Nanobody substitutions at a helical site on glutamate--tRNA ligase

A surface that mixes small aliphatic side chains with charged ones poses an awkward chemical problem: a binder has to cover the nonpolar part without stripping water from charges that it cannot pair. The site studied here, on glutamate--tRNA ligase from Eggerthellaceae, was of this kind, with two helical stretches presenting alanine, valine, leucine and threonine among acidic and basic residues. Nothing was measured at the bench, and all structures and outcomes below were computed predictions.

The target sequence, possibly a single domain of the enzyme: MFDGPNVTLDEKSVAKVLTKEGARADEVLVAVRAILANESNPWECDPLQDACRALTETLDLKAKFIFQPIRVAVTGSQVSPPLFESIELMDRNDVVARIDYTLKTVFNK

The starting nanobody: DVQLQESGGGLVQAGGSLRLSCAASGSIIDFLVTGWWRQAPGKEREFVARIIGATFTFLADSVKGRFTISIDSAENTLALQMNRLKPEDTAVYYCFANNGRSYWGQGTQVTVSS

Predicted complex (target, then binder):
């Protein structure tokens, strides 16, 4: 689940979380990618979670619309172990690669 | 403090084109979100276009295929190219940027005559 740059996307999770109308998950994932790819951001659970939570204000979305797309893009499922504790243990480039794969595969970006 | 200044608004006939520019006092590529909103008289402000991460563009359905948003890194400006303008596009257009704080320009008037 958390080893390497590859992710298998659960079809039900994609439909319920990523392609649901009003989710704006493509916008969320692009913004999250920018945050996680920025090497000035410490690769630590709390700073990363706080930076992503700030997107609720930036994008005018409730927190679940920020965090659930990240969970699906990084883990493949809307159900996972604690997300940012898991991300902290992963390689930055692998996490970004999983987000890029999701953007390409689901949103053709 | 970041300051945004719009230019390029004016009066144009329906079917015509305008190009809006937004100059920023800080480096525009450092903003997570940049974009354009508009407000017609008696209406709520509405989203027009945005760039996220200086790379990915998103357009409102009402302008898709007619408007293009871009960043000119050399001029440090955000641009909105508006083609095939309609009277319904008449509004004050606002430049917007966010890097953890929201910044808005004063707006530029676009008037599309029939």
């Amino acid at each position: 689940m958390f080893d390497g740059p590859n992710v298998t996307l659960d079809e039900k999770s994609v439909a319920k979380v990523l392609t649901k109308e009003g989710a704006r998950a493509d916008e969320v994932l692009v913004a999250v990618r920018a945050i996680l790819a920025n090497e000035s951001n410490p690769w630590e659970c709390d700073p990363l979670q706080d930076a992503c939570r700030a997107l609720t204000e930036t994008l005018d979305l409730k927190a679940k619309f920020i965090f659930q797309p990240i969970r699906v893009a990084v883990t493949g499922s809307q159900v996972s172990p604690p997300l940012f504790e898991s991300i902290e243990l992963m390689d930055r480039n692998d996490v970004v690669a999983r987000i890029d794969y999701t953007l390409k595969t689901v949103f053709n970006k | 403090d970041v300051q945004l200044q719009e230019s390029g608004g004016g009066l144009v006939q329906a079917g015509g084109s305008l190009r809006l520019s937004c100059a920023a006092s800080g480096s525009i590529i450092d903003f997570l979100v940049t974009g354009w909103w508009r407000q017609a008289p008696g209406k709520e402000r509405e989203f027009v276009a945005r760039i996220i991460g200086a790379t990915f563009t998103f357009l409102a359905d009402s302008v898709k295929g007619r408007f293009t948003i871009s960043i000119d890194s050399a001029e440090n400006t955000l641009a909105l190219q508006m083609n095939r303008l309609k009277p319904e596009d008449t509004a004050v257009y606002y430049c917007f940027a966010n890097n953890g704080r929201s910044y808005w320009g004063q707006g530029t008037q676009v008037t599309v005559s029939s």

Residues were numbered sequentially along each chain, not by an antibody scheme. In the starting model, the binder's CDR1 placed Leu32 against target Ala31 and Val33 against target Thr58, which Asn98 of CDR3 also touched. In CDR2, Arg50 formed a salt bridge with target Glu27, while Ile52, Phe56 and Phe58 between them covered target Asp26, Glu27, Val30, Ala31 and Lys109. Each variant was made by substitution in the binder, starting from the best design so far, and was compared with that design.

1. The pair p.Leu32Trp and p.Val33Phe was predicted to bind far worse than the starting design. The two aliphatic CDR1 residues had rested on target Ala31 and Thr58, and with aromatic rings in their place the binder could not be positioned reliably. Excess bulk was a plausible cause, although neither substitution was tested alone.

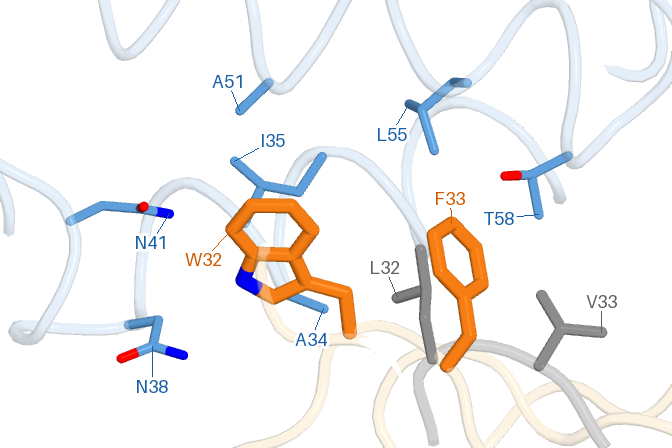
The substitutions p.Leu32Trp and p.Val33Phe, with old side chains in gray, new ones in orange and target residues, including Ile35, Leu55 and Thr58, in blue. Each close-up shows one of several predicted models, with close polar atoms joined by dashes; the discussion ignores those that don't recur across predictions.

2. With p.Ile52Leu and p.Gly53Glu, the modelled interface deteriorated sharply. Binder Ile52 had lain against target Glu27, Val30 and Ala31, and binder Gly53 had just grazed target Ala34. The variant changed the branching of one side chain and added a carboxylate beside it, but gave no dependable binding geometry from which to tell the effects apart.

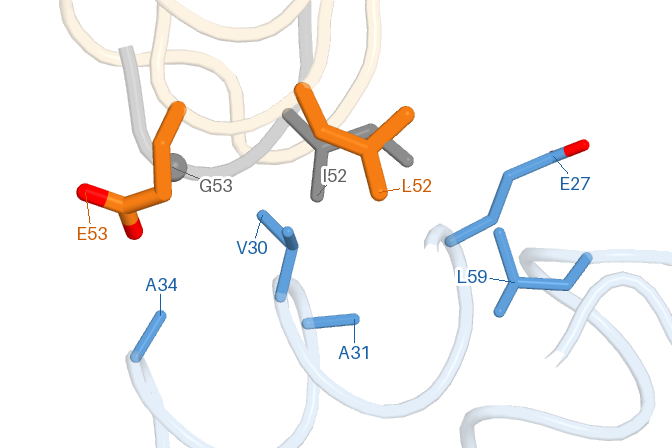
The substitutions p.Ile52Leu and p.Gly53Glu near target Glu27, Val30, Ala31 and Ala34.

3. Together, p.Arg50Ser and p.Gly53His were predicted to destabilize the complex severely. Binder Arg50 had paired with target Glu27, despite lying near the positive charge of target Arg24, and the variant had no well-defined placement. Serine could not replace that salt bridge, and histidine may also have crowded target Ala34.

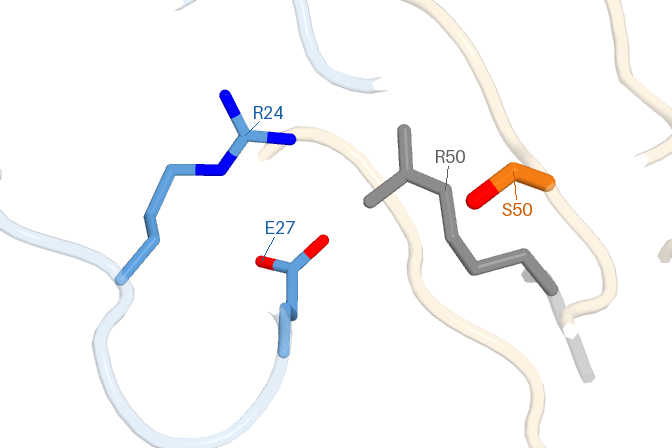
The substitution p.Arg50Ser beside target Arg24 and Glu27.

4. The variant carrying p.Ile29Phe and p.Arg101Gly was predicted to bind far worse. Neither Ile29 in CDR1 nor Arg101 in CDR3 had touched the target consistently, so the contacts did not explain why the binding mode became uncertain. An indirect effect on loop shape was possible.

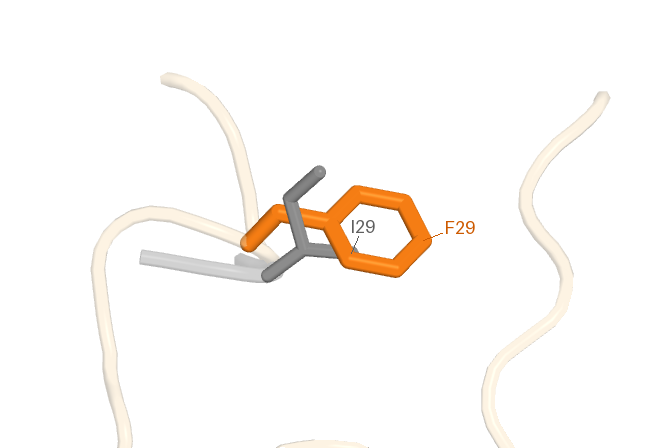
The substitution p.Ile29Phe, with the variant laid onto the earlier design's pose and no target residue close enough to draw.

5. On its own, p.Phe58Asp caused a large deterioration of the modelled interface. The binder's phenyl ring had leaned on target Asp26, Glu27 and Lys109, and no trustworthy arrangement remained without it. Aspartate offered much less packing surface and would have brought a negative charge toward two acidic target residues, which probably compounded the loss.

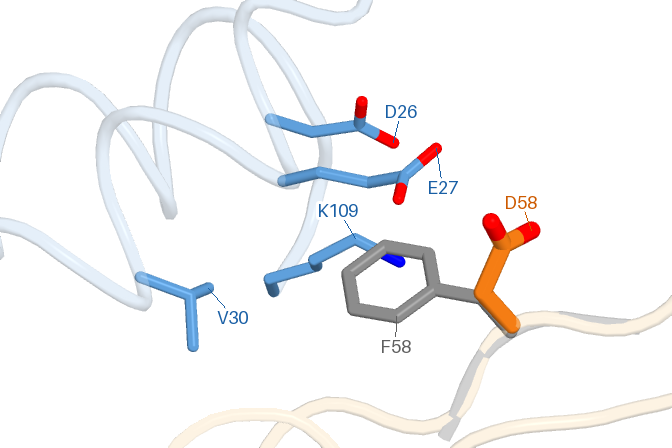
The substitution p.Phe58Asp, overlaid on the earlier design's pose, with target Asp26, Glu27, Val30 and Lys109.

6. Combining p.Val33His with p.Phe56Lys was predicted to destabilize the complex greatly. Binder Val33 had met target Thr58, and binder Phe56 had covered target Val30 and Lys109; the new contacts could not be assigned. Both substitutions made a nonpolar contact more polar, and the new lysine might have been repelled by target Lys109.

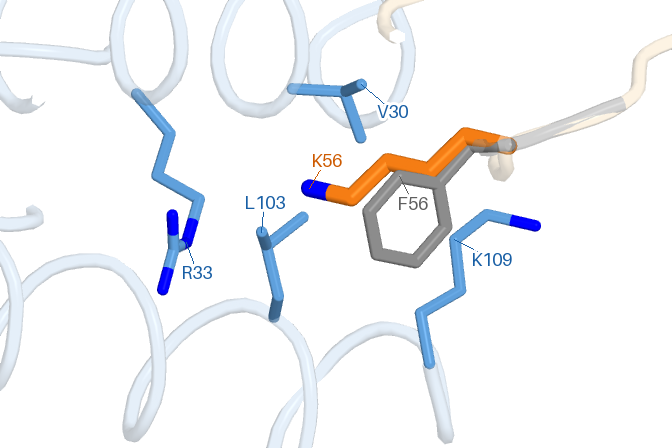
The substitution p.Phe56Lys, superimposed on the earlier design's pose, with target Val30, Arg33, Leu103 and Lys109.

7. The pair p.Asp30Ser and p.Thr55Glu was predicted to bind better, and this variant became the best design so far. Neither binder position made a persistent target contact before or after, leaving the gain without a direct structural explanation. In effect a negative charge moved from CDR1 to CDR2, which may have altered loop preferences or longer-range electrostatics. Both substitutions were carried forward, with their separate contributions unknown.

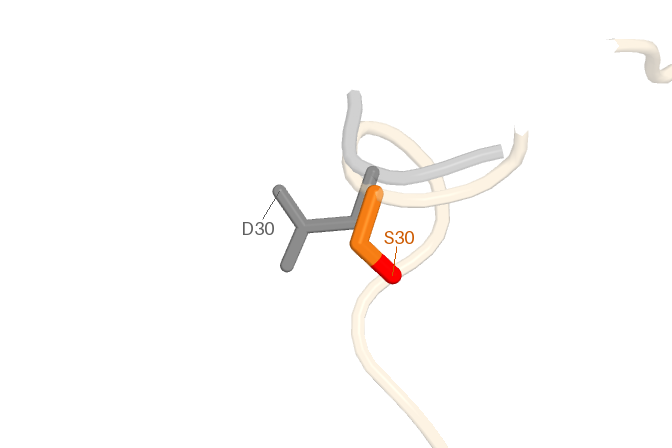
The substitution p.Asp30Ser, with no target residue near enough to be shown.

8. After p.Phe56Tyr, predicted binding was about the same. In the best design so far, binder Phe56 touched only target Val30; tyrosine kept that contact and also reached target Lys109. The position thus appeared to accept a hydroxyl on its ring, but the added contact brought no clear benefit, and phenylalanine was retained.

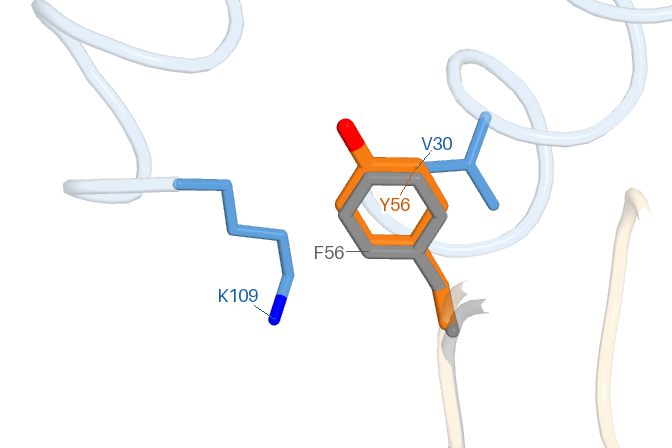
The substitution p.Phe56Tyr beside target Val30 and Lys109.

9. With p.Val33Gln and p.Phe58Arg, the nanobody was predicted to bind far worse. Binder Val33 had contacted target Thr58, and binder Phe58 had lain over target Asp26 and Glu27. Arginine might have seemed a natural partner for those acids, yet no credible complex emerged. Either the flat ring mattered more than complementary charge, or glutamine was a poor replacement for valine, or both.

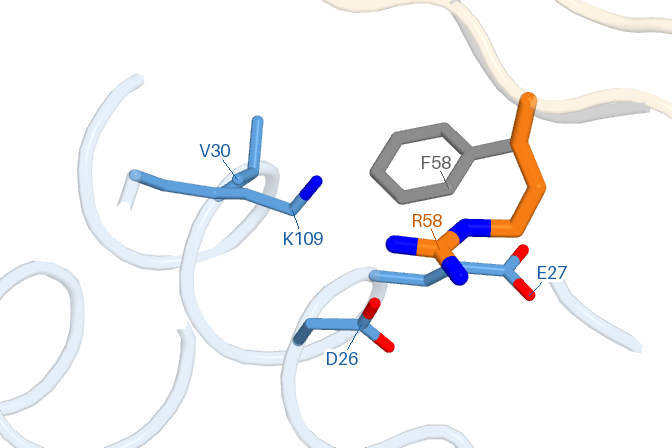
The substitution p.Phe58Arg, laid onto the earlier design's pose, with target Asp26, Glu27, Val30 and Lys109.

10. The single substitution p.Arg50Tyr was predicted to destabilize the complex severely. It removed the binder's positive charge near target Arg24, but also the salt bridge to target Glu27, and the binder no longer had a reliable position. This suggested that the ion pair was worth more than relief from the neighbouring like charge, though a poor fit of the ring could also have contributed.

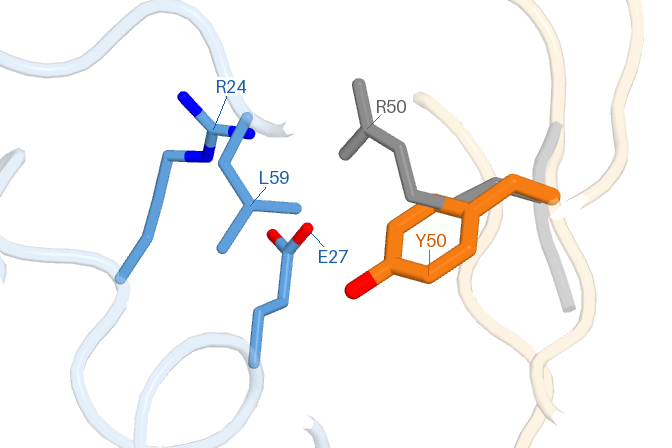
The substitution p.Arg50Tyr, overlaid on the earlier design's pose, with target Arg24, Glu27 and Leu59.

11. When p.Arg50Asp was combined with p.Ile52Arg, the modelled interface deteriorated drastically. The old salt bridge to target Glu27 and the packing against target Glu27, Val30 and Ala31 gave way to an unresolved binding mode. Aspartate would have faced a like charge in target Glu27, and an arginine two positions along, on a largely nonpolar patch, evidently did not compensate.

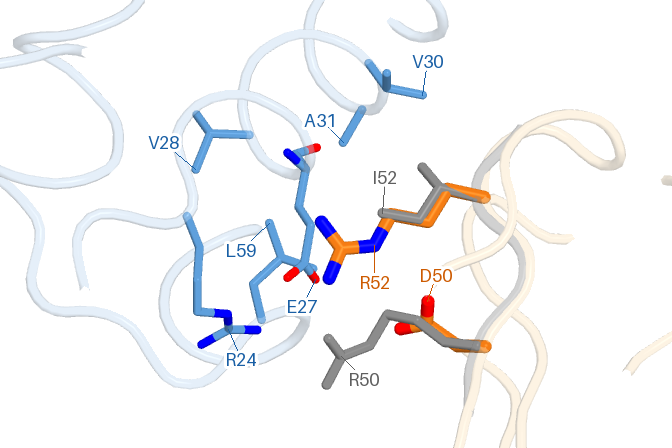
The substitutions p.Arg50Asp and p.Ile52Arg, superimposed on the earlier design's pose, with target Arg24, Glu27, Val30 and Ala31.

12. A variant with p.Leu32Lys and p.Val33Ile was predicted to bind far worse. Binder Leu32 by then rested on both Ala31 and Ile35 of the target, with binder Val33 still on target Thr58. The variant's placement was too uncertain to read contacts from. A charge on the hydrophobic patch could have been costly, but the extra carbon of isoleucine could not be cleared of blame.

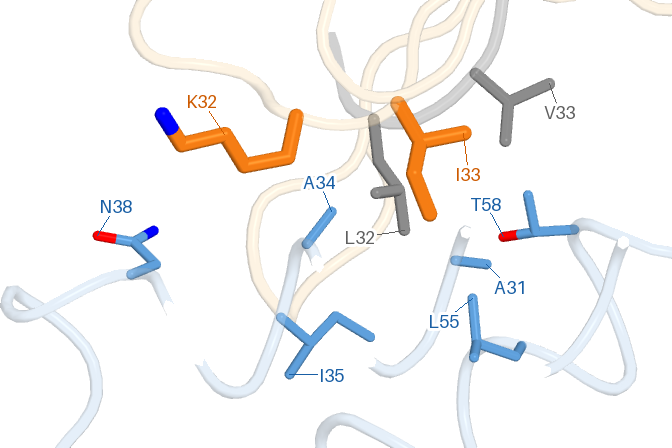
The substitutions p.Leu32Lys and p.Val33Ile near target Ala31, Ile35, Leu55 and Thr58.

13. Introducing p.Arg50Gln and p.Phe58Lys was predicted to destabilize the complex greatly. Both original binder residues had engaged target Glu27, one through charge and the other through packing that extended to target Asp26. No convincing geometry was found for the replacements, so moving the positive charge from position 50 to 58 apparently could not reproduce that arrangement.

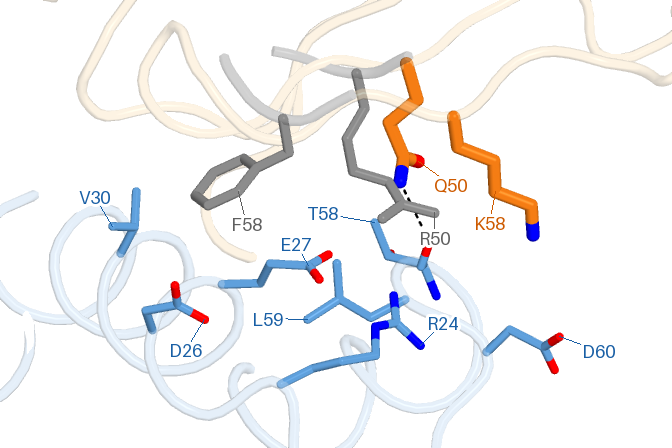
The substitutions p.Arg50Gln and p.Phe58Lys with target residues including Arg24, Asp26, Glu27 and Val30.

14. With p.Ile52Leu alone, the modelled interface deteriorated sharply. Isoleucine had fitted against target Glu27, Val30 and Ala31, whereas its isomer left the binder without a settled position. Since size and hydrophobicity hardly changed, the beta-branched shape was probably what mattered. This substitution might therefore have sufficed to cause the loss in variant 2.

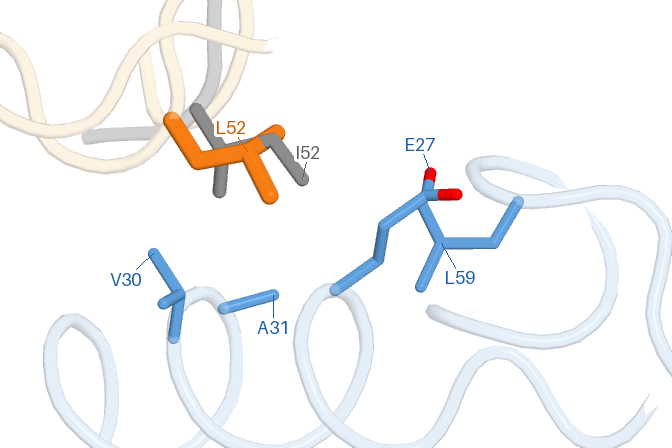
The substitution p.Ile52Leu among target Glu27, Val30, Ala31 and Leu59.

15. The substitution p.Gly53Ala was predicted to stabilize the complex and was carried forward into the best design so far. Like the glycine before it, the binder's alanine only brushed target Ala34, so no new contact accounted for the gain. The methyl group may instead have restricted the CDR2 backbone next to Ile52.

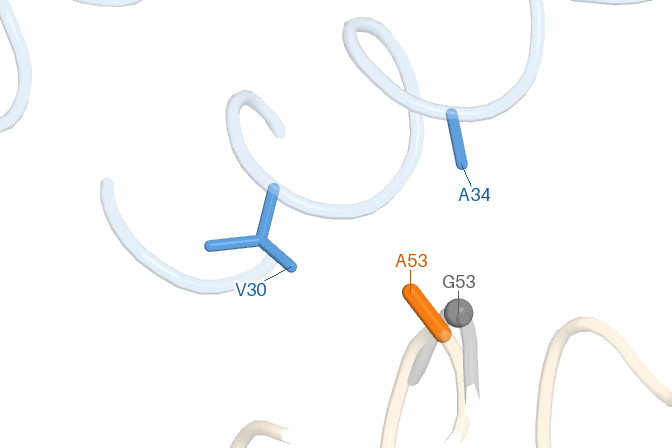
The substitution p.Gly53Ala near target Val30 and Ala34.

16. With p.Leu32Arg, the nanobody was predicted to bind worse. Leucine's packing against target Ala31 and Ile35 was exchanged for glancing contacts with target Ala51, Ala54, Leu55 and Thr58. The long, charged side chain seemed to have left the hydrophobic patch without finding a close fit elsewhere, and leucine was kept.

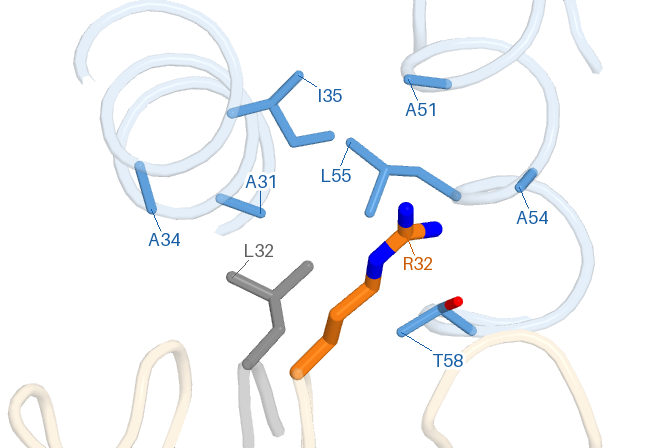
The substitution p.Leu32Arg with target residues including Ala31, Ile35, Ala54, Leu55 and Thr58.

17. Following p.Val33Tyr, the modelled interface deteriorated greatly. Tyrosine kept the contact with target Thr58 and added one with target Leu59, while binder Phe58 gained contact with target Val30. These additions did not explain the loss. The large ring may have strained the fit or buried its hydroxyl without a partner, and valine stayed.

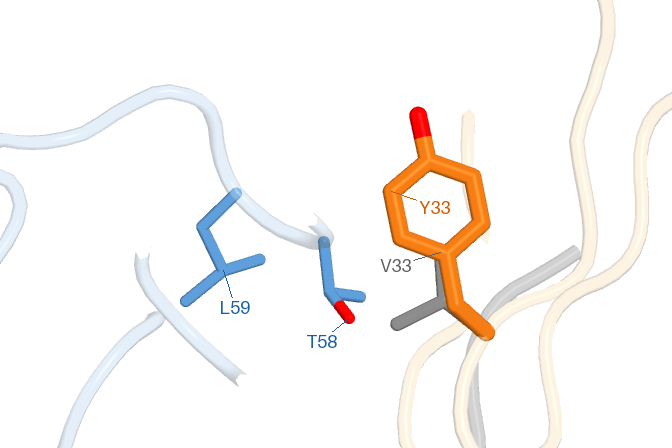
The substitution p.Val33Tyr beside target Thr58 and Leu59.

18. The pair p.Phe56Tyr and p.Asn98Ser was predicted to bind far better, and both substitutions were kept. Binder Tyr56 again reached target Lys109 as well as Val30, and binder Ser98 preserved the packing and hydrogen bond that asparagine had by then made with target Thr58. Elsewhere in CDR3, the Gly100 backbone gained a hydrogen bond to target Thr58, and Ser102 came against target Glu57. The shorter side chain at 98 may have let the loop settle closer to the helix. The neutral result of variant 8 pointed toward serine or the combination, but that test preceded p.Gly53Ala, and serine was never tried alone.

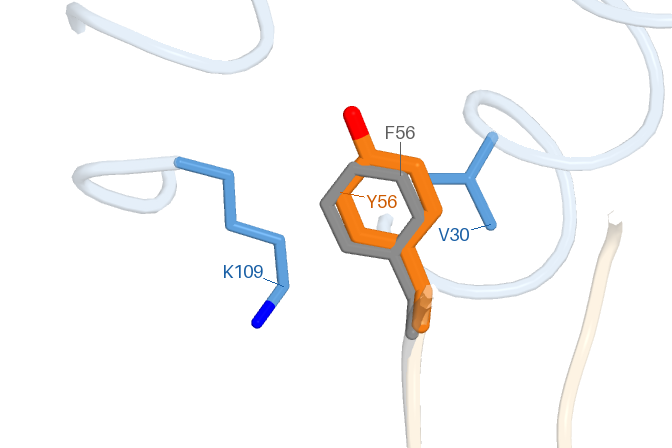
The substitution p.Phe56Tyr with target Val30 and Lys109.

Variant 18 was the best design overall. It carried p.Asp30Ser, p.Gly53Ala, p.Thr55Glu, p.Phe56Tyr and p.Asn98Ser, had a confidently modelled interface and was predicted to bind far better than the starting nanobody.

The final sequence: DVQLQESGGGLVQAGGSLRLSCAASGSIISFLVTGWWRQAPGKEREFVARIIAAEYTFLADSVKGRFTISIDSAENTLALQMNRLKPEDTAVYYCFASNGRSYWGQGTQVTVSS

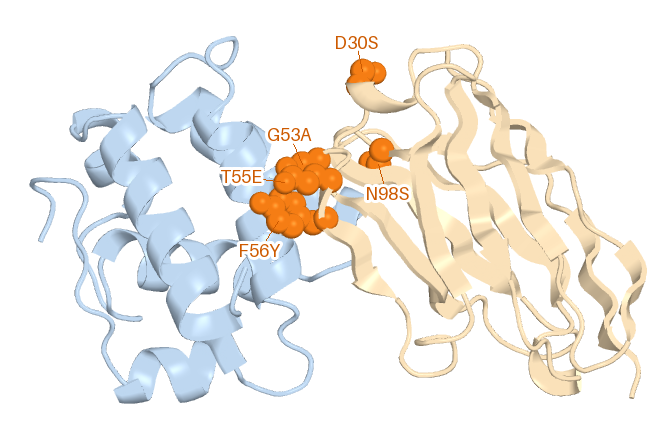
The whole final complex, with the target in pale blue, the binder in pale orange and the side chains that differ from the start as orange spheres.

Taken together, the predictions favored a binder that met the target's Asp26 to Ile35 helix with closely fitted side chains. In CDR2 this meant arginine at 50 to pair with target Glu27, isoleucine at 52 over target Val30 and Ala31, phenylalanine or tyrosine at 56, and phenylalanine at 58 across target Asp26, Glu27, Val30 and Lys109. In CDR1 it meant leucine at 32 on target Ala31 and Ile35, and a compact valine at 33 on Thr58 of the other target helix. CDR3 completed that side in the final model, with Phe96 resting on target Thr58, Ser98 and the Gly100 backbone hydrogen-bonding to it, and Ser102 hydrogen-bonding to target Glu57.

The predictions disfavored giving up binder Arg50, putting charged residues in place of the binder's nonpolar contacts, placing a ring at 33, and even changing the branching at 52. The variants they favored kept those contacts and made modest changes around them: alanine at 53, serine at 30 together with glutamate at 55, and a small hydrogen-bonding serine at 98 together with tyrosine at 56.